Fitting a Minibinder to a Greasy Helical Surface

How does a small protein grip a surface that is mostly grease, with charges scattered around it? Nonpolar side chains gain from leaving water, but only if their shapes fit, while charged ones need a partner or continued access to solvent. That is the problem posed by this helical site on a GntR family transcriptional regulator from the Terrabacteria group.

The target sequence, possibly one domain of the protein: MTLSSLGRSALSELAVEQLREHLAAGAWPVGARLPAEAELARQLDVGRSTVREAVRVLVHAGQLETRQGSGTYVRALVPPPEWEPRVRRAEVLEVYEVREALESQAARLAALRRTDDDLDRIDRTLQIRERTRAAGEVEPFVDADLAFHAAVVDAAHNVLLSEMFGSFLSVLRAALIEVVAGEVIDRIDSAGAHAALRDAIRARDPAGAVAATHDNVTVTARGLHPDTRSTDR

The starting design, a 78-residue minibinder: MSEEEKEERKRLVNLVLALFITYLKNGMDDEAEHLIRLVAEHEEDEELKKKLLEIAEKLDEMEPEEAEEKVREILESR

Here is the predicted structure of the unmutated complex.
Amino acid sequence: MTLSSLGRSALSELAVEQLREHLAAGAWPVGARLPAEAELARQLDVGRSTVREAVRVLVHAGQLETRQGSGTYVRALVPPPEWEPRVRRAEVLEVYEVREALESQAARLAALRRTDDDLDRIDRTLQIRERTRAAGEVEPFVDADLAFHAAVVDAAHNVLLSEMFGSFLSVLRAALIEVVAGEVIDRIDSAGAHAALRDAIRARDPAGAVAATHDNVTVTARGLHPDTRSTDR
Amino acid sequence: MSEEEKEERKRLVNLVLALFITYLKNGMDDEAEHLIRLVAEHEEDEELKKKLLEIAEKLDEMEPEEAEEKVREILESR
């Protein structure tokens, strides 16, 4: 048994690195069509879903372009100028700061006010979140993540807070799609942090619920910080 | 109102103001207006509700700092 067969996220990161090295070396010139996903999967000794996720990351990074019905094409041999990604990530980080404020207040109250029915909804949404994460589909995962957090907000039993979060969802969904499409999921999503939030709420631990919420946001913000991909100026 | 409910309300007011300022600062005027209308919907004092709705209606005619100050005065007056 090889380690390369054990984890999709780790294999996806390796596949991204391998494809980037090939692009940088000029193995496929700008405008060239990439080999089909099945062929790339054979060459990299990984599953097709691993290749698909790696291609998705490179498309979002601006190095590849998917043309419907025609395949995937090379747009840039090196990552686009960091200035453009940094500006967009700054906008996403501002949305995430607001997200933390809303969800921290909700988590505190949820720990104090949740019912057993609330816990059942939180558990069900968490299970769906984990299934969609494993499947690697961007929008289903984003929707499942937002459903989990909405269930937590609803467990706070504060109507205004639920309505504020609901009105914020469209902005948050757009920002989160950008984040998930552009990054390997393990870099932006902490293993176990969402279960830790659920456990704190079950235990009626407001401080623990707030801390788990903070940890979730910090992992994503760290993964989006411009310095993690290039030299900081 | 219990002490816990007073603290919860204070936190919620601060959150509303932070969200409102963030929307205005980022040019998200429709979202800022919707937030103020949502807050007004839950306001029991009819005079304050009317003031919030007037701010929402004229939001695109105000400087962000002016709008923030007006909303803060209303929400902190209770």

All structures and outcomes here are computed, and no experiment backs any statement about binding. Each step edits the parent sequence, meaning the best design so far, and is compared with it. Edits always refer to the binder.

Step 1. What happens with E4S and L19V, both in helix 1?

Result: Predicted affinity falls. In the parent sequence, E4 has no lasting contact with the target, while L19 rests against target V98 and F168. Valine may be too short to reach them, but the variant cannot be placed reliably and the edits are not tested separately. Neither is kept.

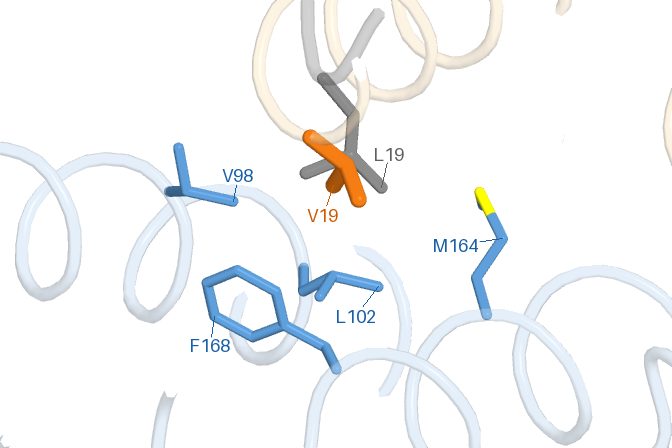
L19V near target V98, L102, M164 and F168, with the old side chain gray, the new one orange and target residues blue. These views use one predicted model apiece and draw its polar contacts as dashes; the description keeps to bonds found in a majority of the models.

Step 2. What does L15M do in helix 1?

Result: The variant is predicted to bind worse. L15 sits against a nonpolar patch formed by target A101, L102 and M164. Methionine is also nonpolar, so its longer, more flexible shape may be the difficulty, although its position is uncertain. Leucine stays.

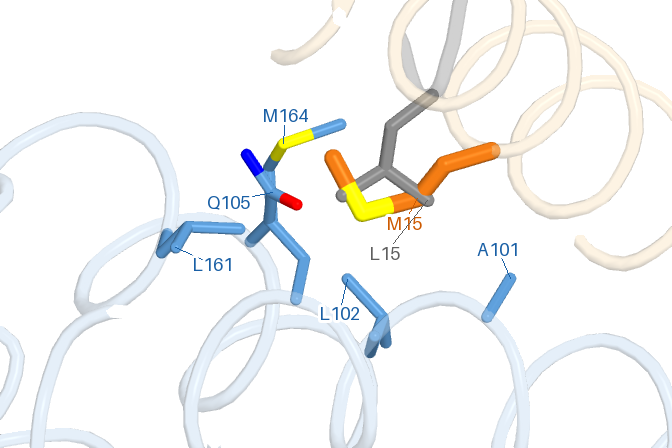
L15M beside target A101, L102, Q105, L161 and M164.

Step 3. How do E4W and L15S fare together?

Result: The pair is predicted to be tolerated, with little change either way. Serine gives up the nonpolar bulk that L15 sets against target A101, L102 and M164, and tryptophan replaces a residue with no regular partner. With no dependable model of the complex, contacts cannot explain the tie. The parent sequence stands.

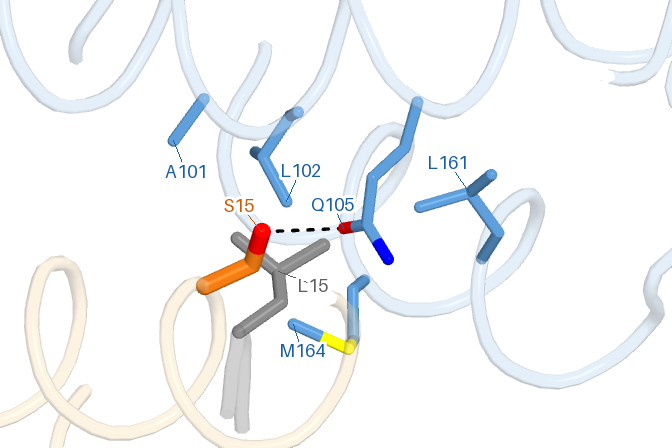
L15S with target A101, L102, Q105, L161 and M164.

Step 4. What about M28V in a loop, combined with L38M in helix 2?

Result: By the model, this design is less likely to bind. Binder M28 normally meets target V171, and L38 lies along target E163. Either the shorter valine or the more flexible methionine could loosen the fit, but the docking is too uncertain to tell. Both are discarded.

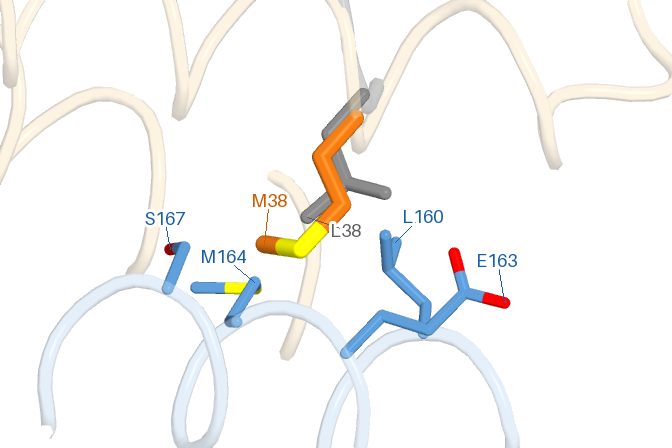
L38M, laid onto the earlier design's pose, near target L160, E163, M164 and S167.

Step 5. What follows from E8R in helix 1 and H34Y in helix 2?

Result: Predicted affinity drops. Binder E8 leans on target L109, and H34 only grazes target S167. Arginine reverses the charge near target R113, which could cause repulsion, but no clear binding arrangement emerges and tyrosine may contribute too. Neither edit is retained.

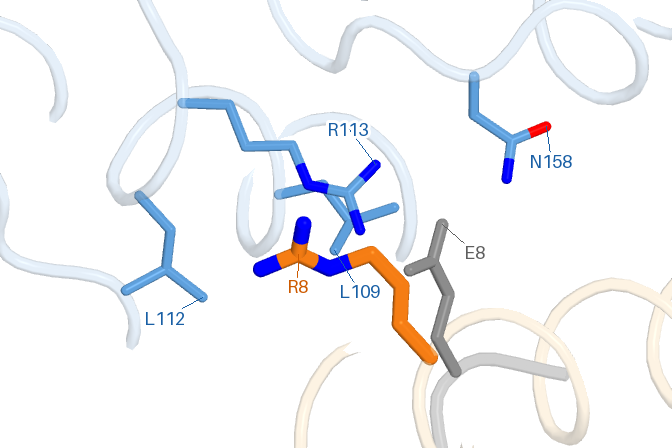
E8R, laid onto the earlier design's pose, near target L109, L112, R113 and N158.

Step 6. What does L15I do?

Result: The edit is predicted to be advantageous. Isoleucine keeps leucine's contacts with target A101, L102 and M164 and also meets Q105. The two side chains have the same atoms, but isoleucine branches closer to the backbone, which seems to suit this patch. L15I enters the parent sequence.

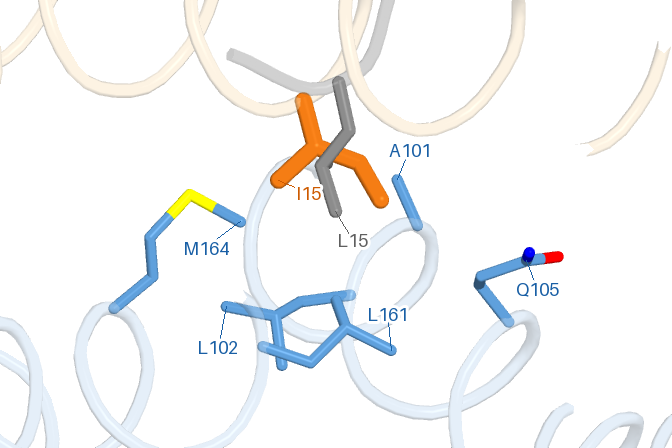
L15I among target A101, L102, Q105, L161 and M164.

Step 7. How does the design respond to E8A and V16Q in helix 1?

Result: Predicted affinity falls sharply. In the current parent sequence, E8 both touches target L109 and forms a salt bridge with R113, while V16 meets target M164. Alanine cannot make that bridge, and glutamine brings a polar amide beside a greasy residue. Either could matter, and the variant's placement is unreliable. Both are dropped.

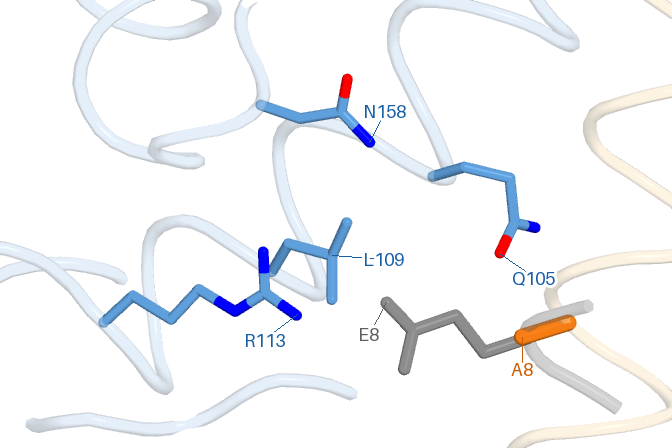
E8A near target Q105, L109, R113 and N158.

Step 8. What is the effect of L35M in helix 2?

Result: The variant is predicted to bind less well. L35 presses against target M164, itself a flexible side chain. Branched leucine may offer a firmer surface than another methionine, though there is no trustworthy structure to check this against. L35 remains.

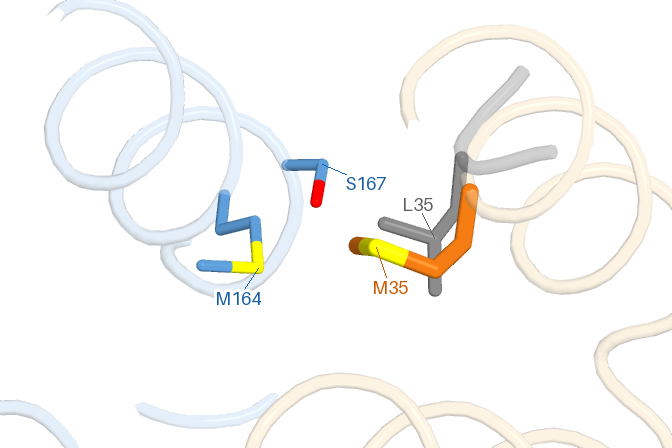
L35M beside target M164 and S167.

Step 9. What do E8Y and L38A do together?

Result: They are predicted to be severely damaging. Tyrosine lacks the charge with which E8 pairs with target R113, and alanine removes most of the side chain that L38 lays against target E163. The model cannot settle on a complex, and the loss cannot be divided between the edits. The parent sequence is unchanged.

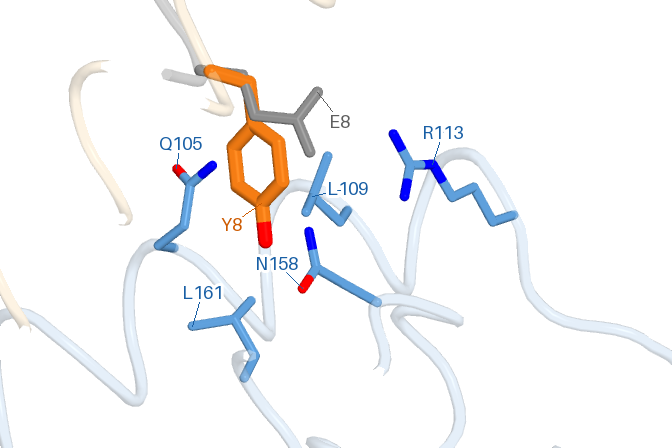
E8Y, laid onto the earlier design's pose, near target Q105, L109, R113, N158 and L161.

Step 10. And E8I on its own?

Result: The model makes binding far less likely. Isoleucine could in principle cover target L109, but it cannot replace the glutamate's salt bridge to R113. Although the variant's placement is doubtful, this single edit shows that position 8 matters, plausibly through its charge. E8 stays.

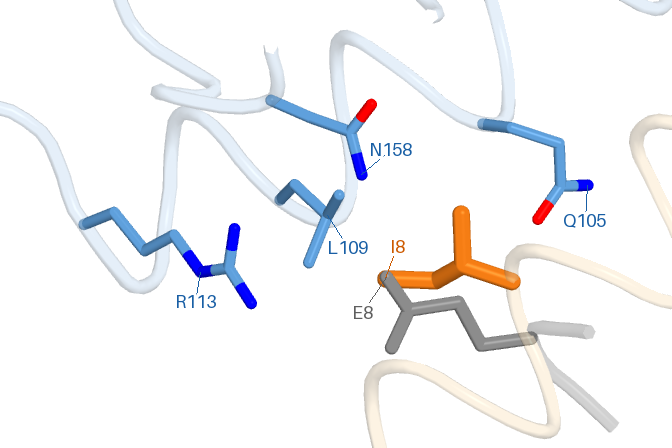
E8I with target Q105, L109, R113 and N158.

Step 11. What happens with I15F?

Result: The design is predicted to bind much worse. I15 fits among target A101, L102, Q105 and M164, whereas the phenylalanine variant finds no convincing position. A rigid ring is probably too bulky for this space. Isoleucine is retained.

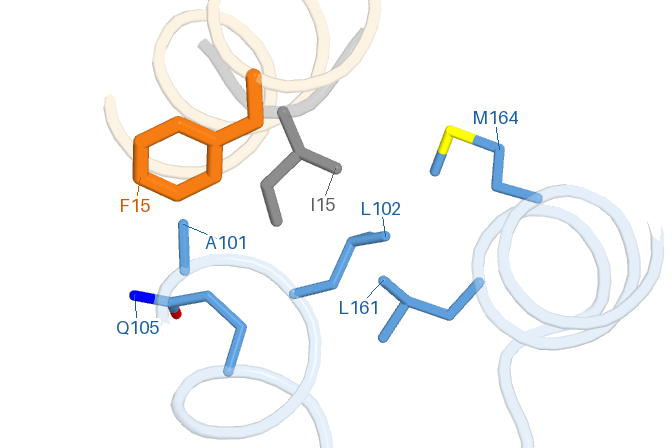
I15F beside target A101, L102, Q105, L161 and M164.

Step 12. What comes of R11A and N26R, both in helix 1?

Result: Predicted affinity rises. Binder R11 hydrogen-bonds to target Q105 but also lies against R108, another positive charge. Alanine gives up the hydrogen bond and removes the repulsion while still touching Q105. At position 26, asparagine rests on target W83 in the parent sequence, and arginine reaches V171 instead. Either change could explain the gain, and both are carried forward.

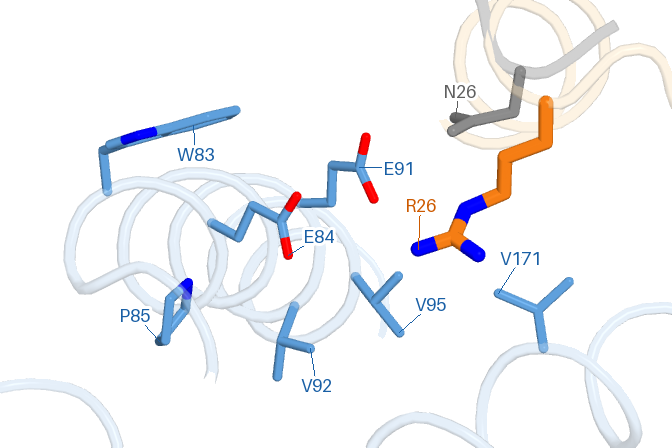
N26R with target W83, E84, P85, E91, V92, V95 and V171.

Step 13. What if R26N is combined with L38W?

Result: Predicted affinity falls steeply. The reversion removes the arginine that meets target V171, and tryptophan puts a large ring where L38 fits against target L160 and E163. Crowding is plausible, but the pose is unresolved and neither edit is isolated. Both are set aside.

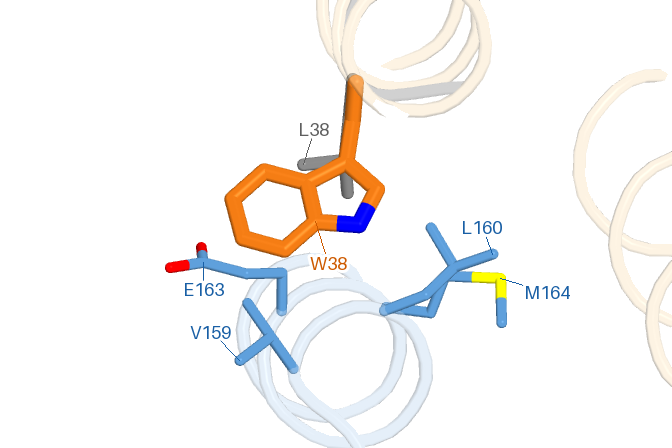
L38W, laid onto the earlier design's pose, near target V159, L160, E163 and M164.

Step 14. How do the neighbouring edits I15R and V16F fare?

Result: This variant is much less likely to bind, by the model. Arginine brings a long, charged side chain to I15's place among target A101, L102, Q105 and M164. Phenylalanine adds bulk where V16 meets M164. Both could obstruct close approach, though no reliable complex shows it. Neither is kept.

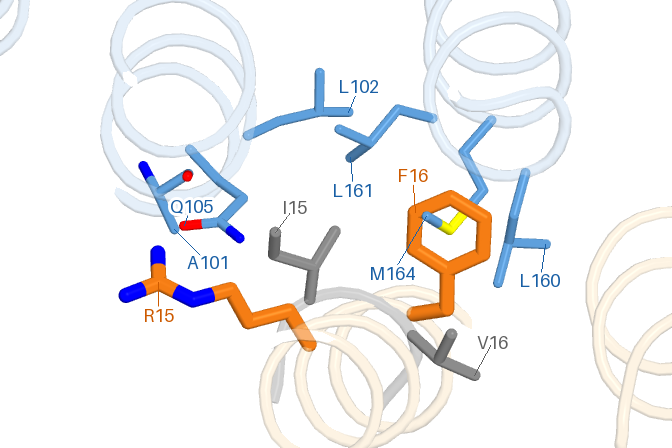
I15R and V16F, laid onto the earlier design's pose, near target A101, L102, Q105, L160, L161 and M164.

Step 15. What does E8M do?

Result: It is predicted to be damaging. Methionine preserves the contact with target L109 but loses the salt bridge to R113. Elsewhere, binder Y23 gains contact with target V171, and binder V16 loses M164. Nonpolar contact at position 8 apparently cannot make up for the missing charge pair, and glutamate stays.

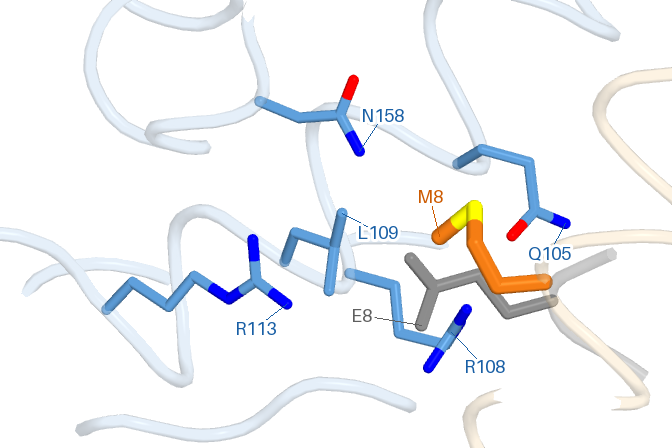
E8M near target Q105, R108, L109, R113 and N158.

Step 16. What about T22F in helix 1 with L48A in helix 3?

Result: The pair is predicted to bind better. T22 only brushes target V98, while phenylalanine spreads across target E94, V95, V98, F168 and V171. Binder R26 trades its contact with V171 for a salt bridge to E94, and binder Y23 loses a hydrogen bond to the F168 backbone. Position 48 has no lasting target contact before or after, so the ring is the likelier cause, though it is not tested alone. Both edits join the parent sequence.

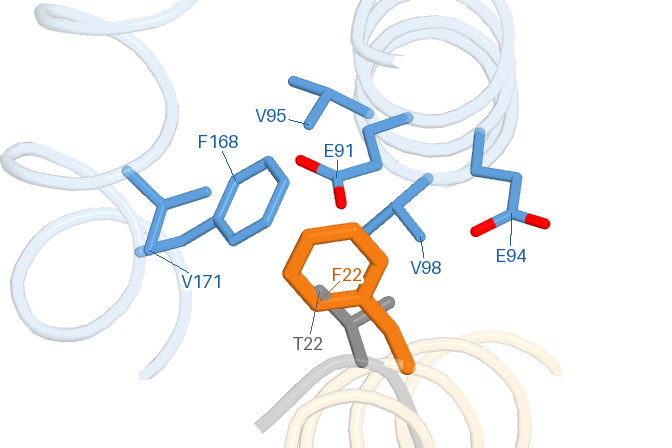
T22F among target E91, E94, V95, V98, F168 and V171.

Step 17. What is the effect of I15V?

Result: Predicted affinity is essentially unchanged. Valine meets the same target residues, A101, L102, Q105 and M164. It shares isoleucine's branch next to the backbone, suggesting that this shape matters more than the extra carbon. The parent sequence keeps I15.

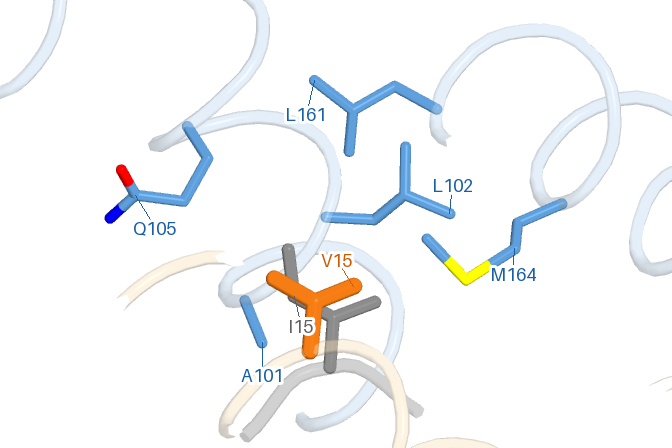
I15V with target A101, L102, Q105, L161 and M164.

Step 18. What happens with V16A?

Result: By the model, binding becomes more likely. V16 lies against target M164, whereas alanine only skims it, so added contact does not explain the gain. Alanine favours helices and may let neighbouring side chains settle more closely, but that is an inference. V16A is kept.

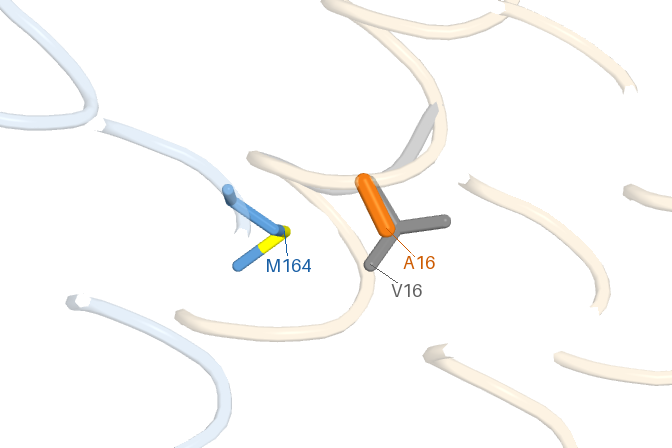
V16A beside target M164, with the old binder laid onto the new pose.

The best design overall carries R11A, L15I, V16A, T22F, N26R and L48A. It is predicted to bind far better than the starting design, and its interface is modelled with confidence.

Its sequence: MSEEEKEERKALVNIALALFIFYLKRGMDDEAEHLIRLVAEHEEDEEAKKKLLEIAEKLDEMEPEEAEEKVREILESR

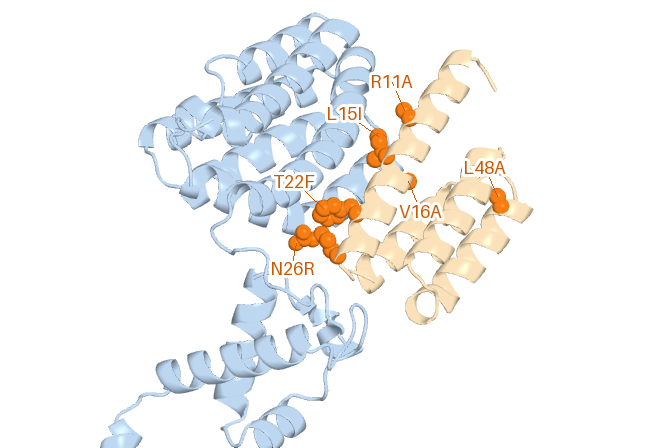
The whole final complex, with the target pale blue, the binder pale orange and side chains that differ from the start as orange spheres.

So what does this target want from a binder? The predictions favor a nonpolar face on helix 1, sized position by position. Binder position 15 does best with compact, branched isoleucine or valine against target A101, L102, Q105 and M164. L12 meets target L161, and L19 covers V98, M164 and F168. Position 22 has room for an aromatic ring over target V95, V98, F168 and V171, while small alanine suits position 16. Binder M28, L35, L38 and H42 extend the interface to target V171, M164, E163 and L160, respectively.

Among polar groups, the predictions favor glutamate at position 8, which in the final model pairs with target R113 and hydrogen-bonds to N158. Binder Y23 hydrogen-bonds to target S167 and the F168 backbone. A11 and R26 are favored as a pair, though R26 has no steady target contact in the final model.

The predictions argue against removing the charge at position 8, placing long or bulky side chains at 15, and using methionine at 35. With less certainty, because those changes come in pairs, they also discourage shortening L19, replacing L38, enlarging position 16 and leaving a positive charge at 11 beside target R108.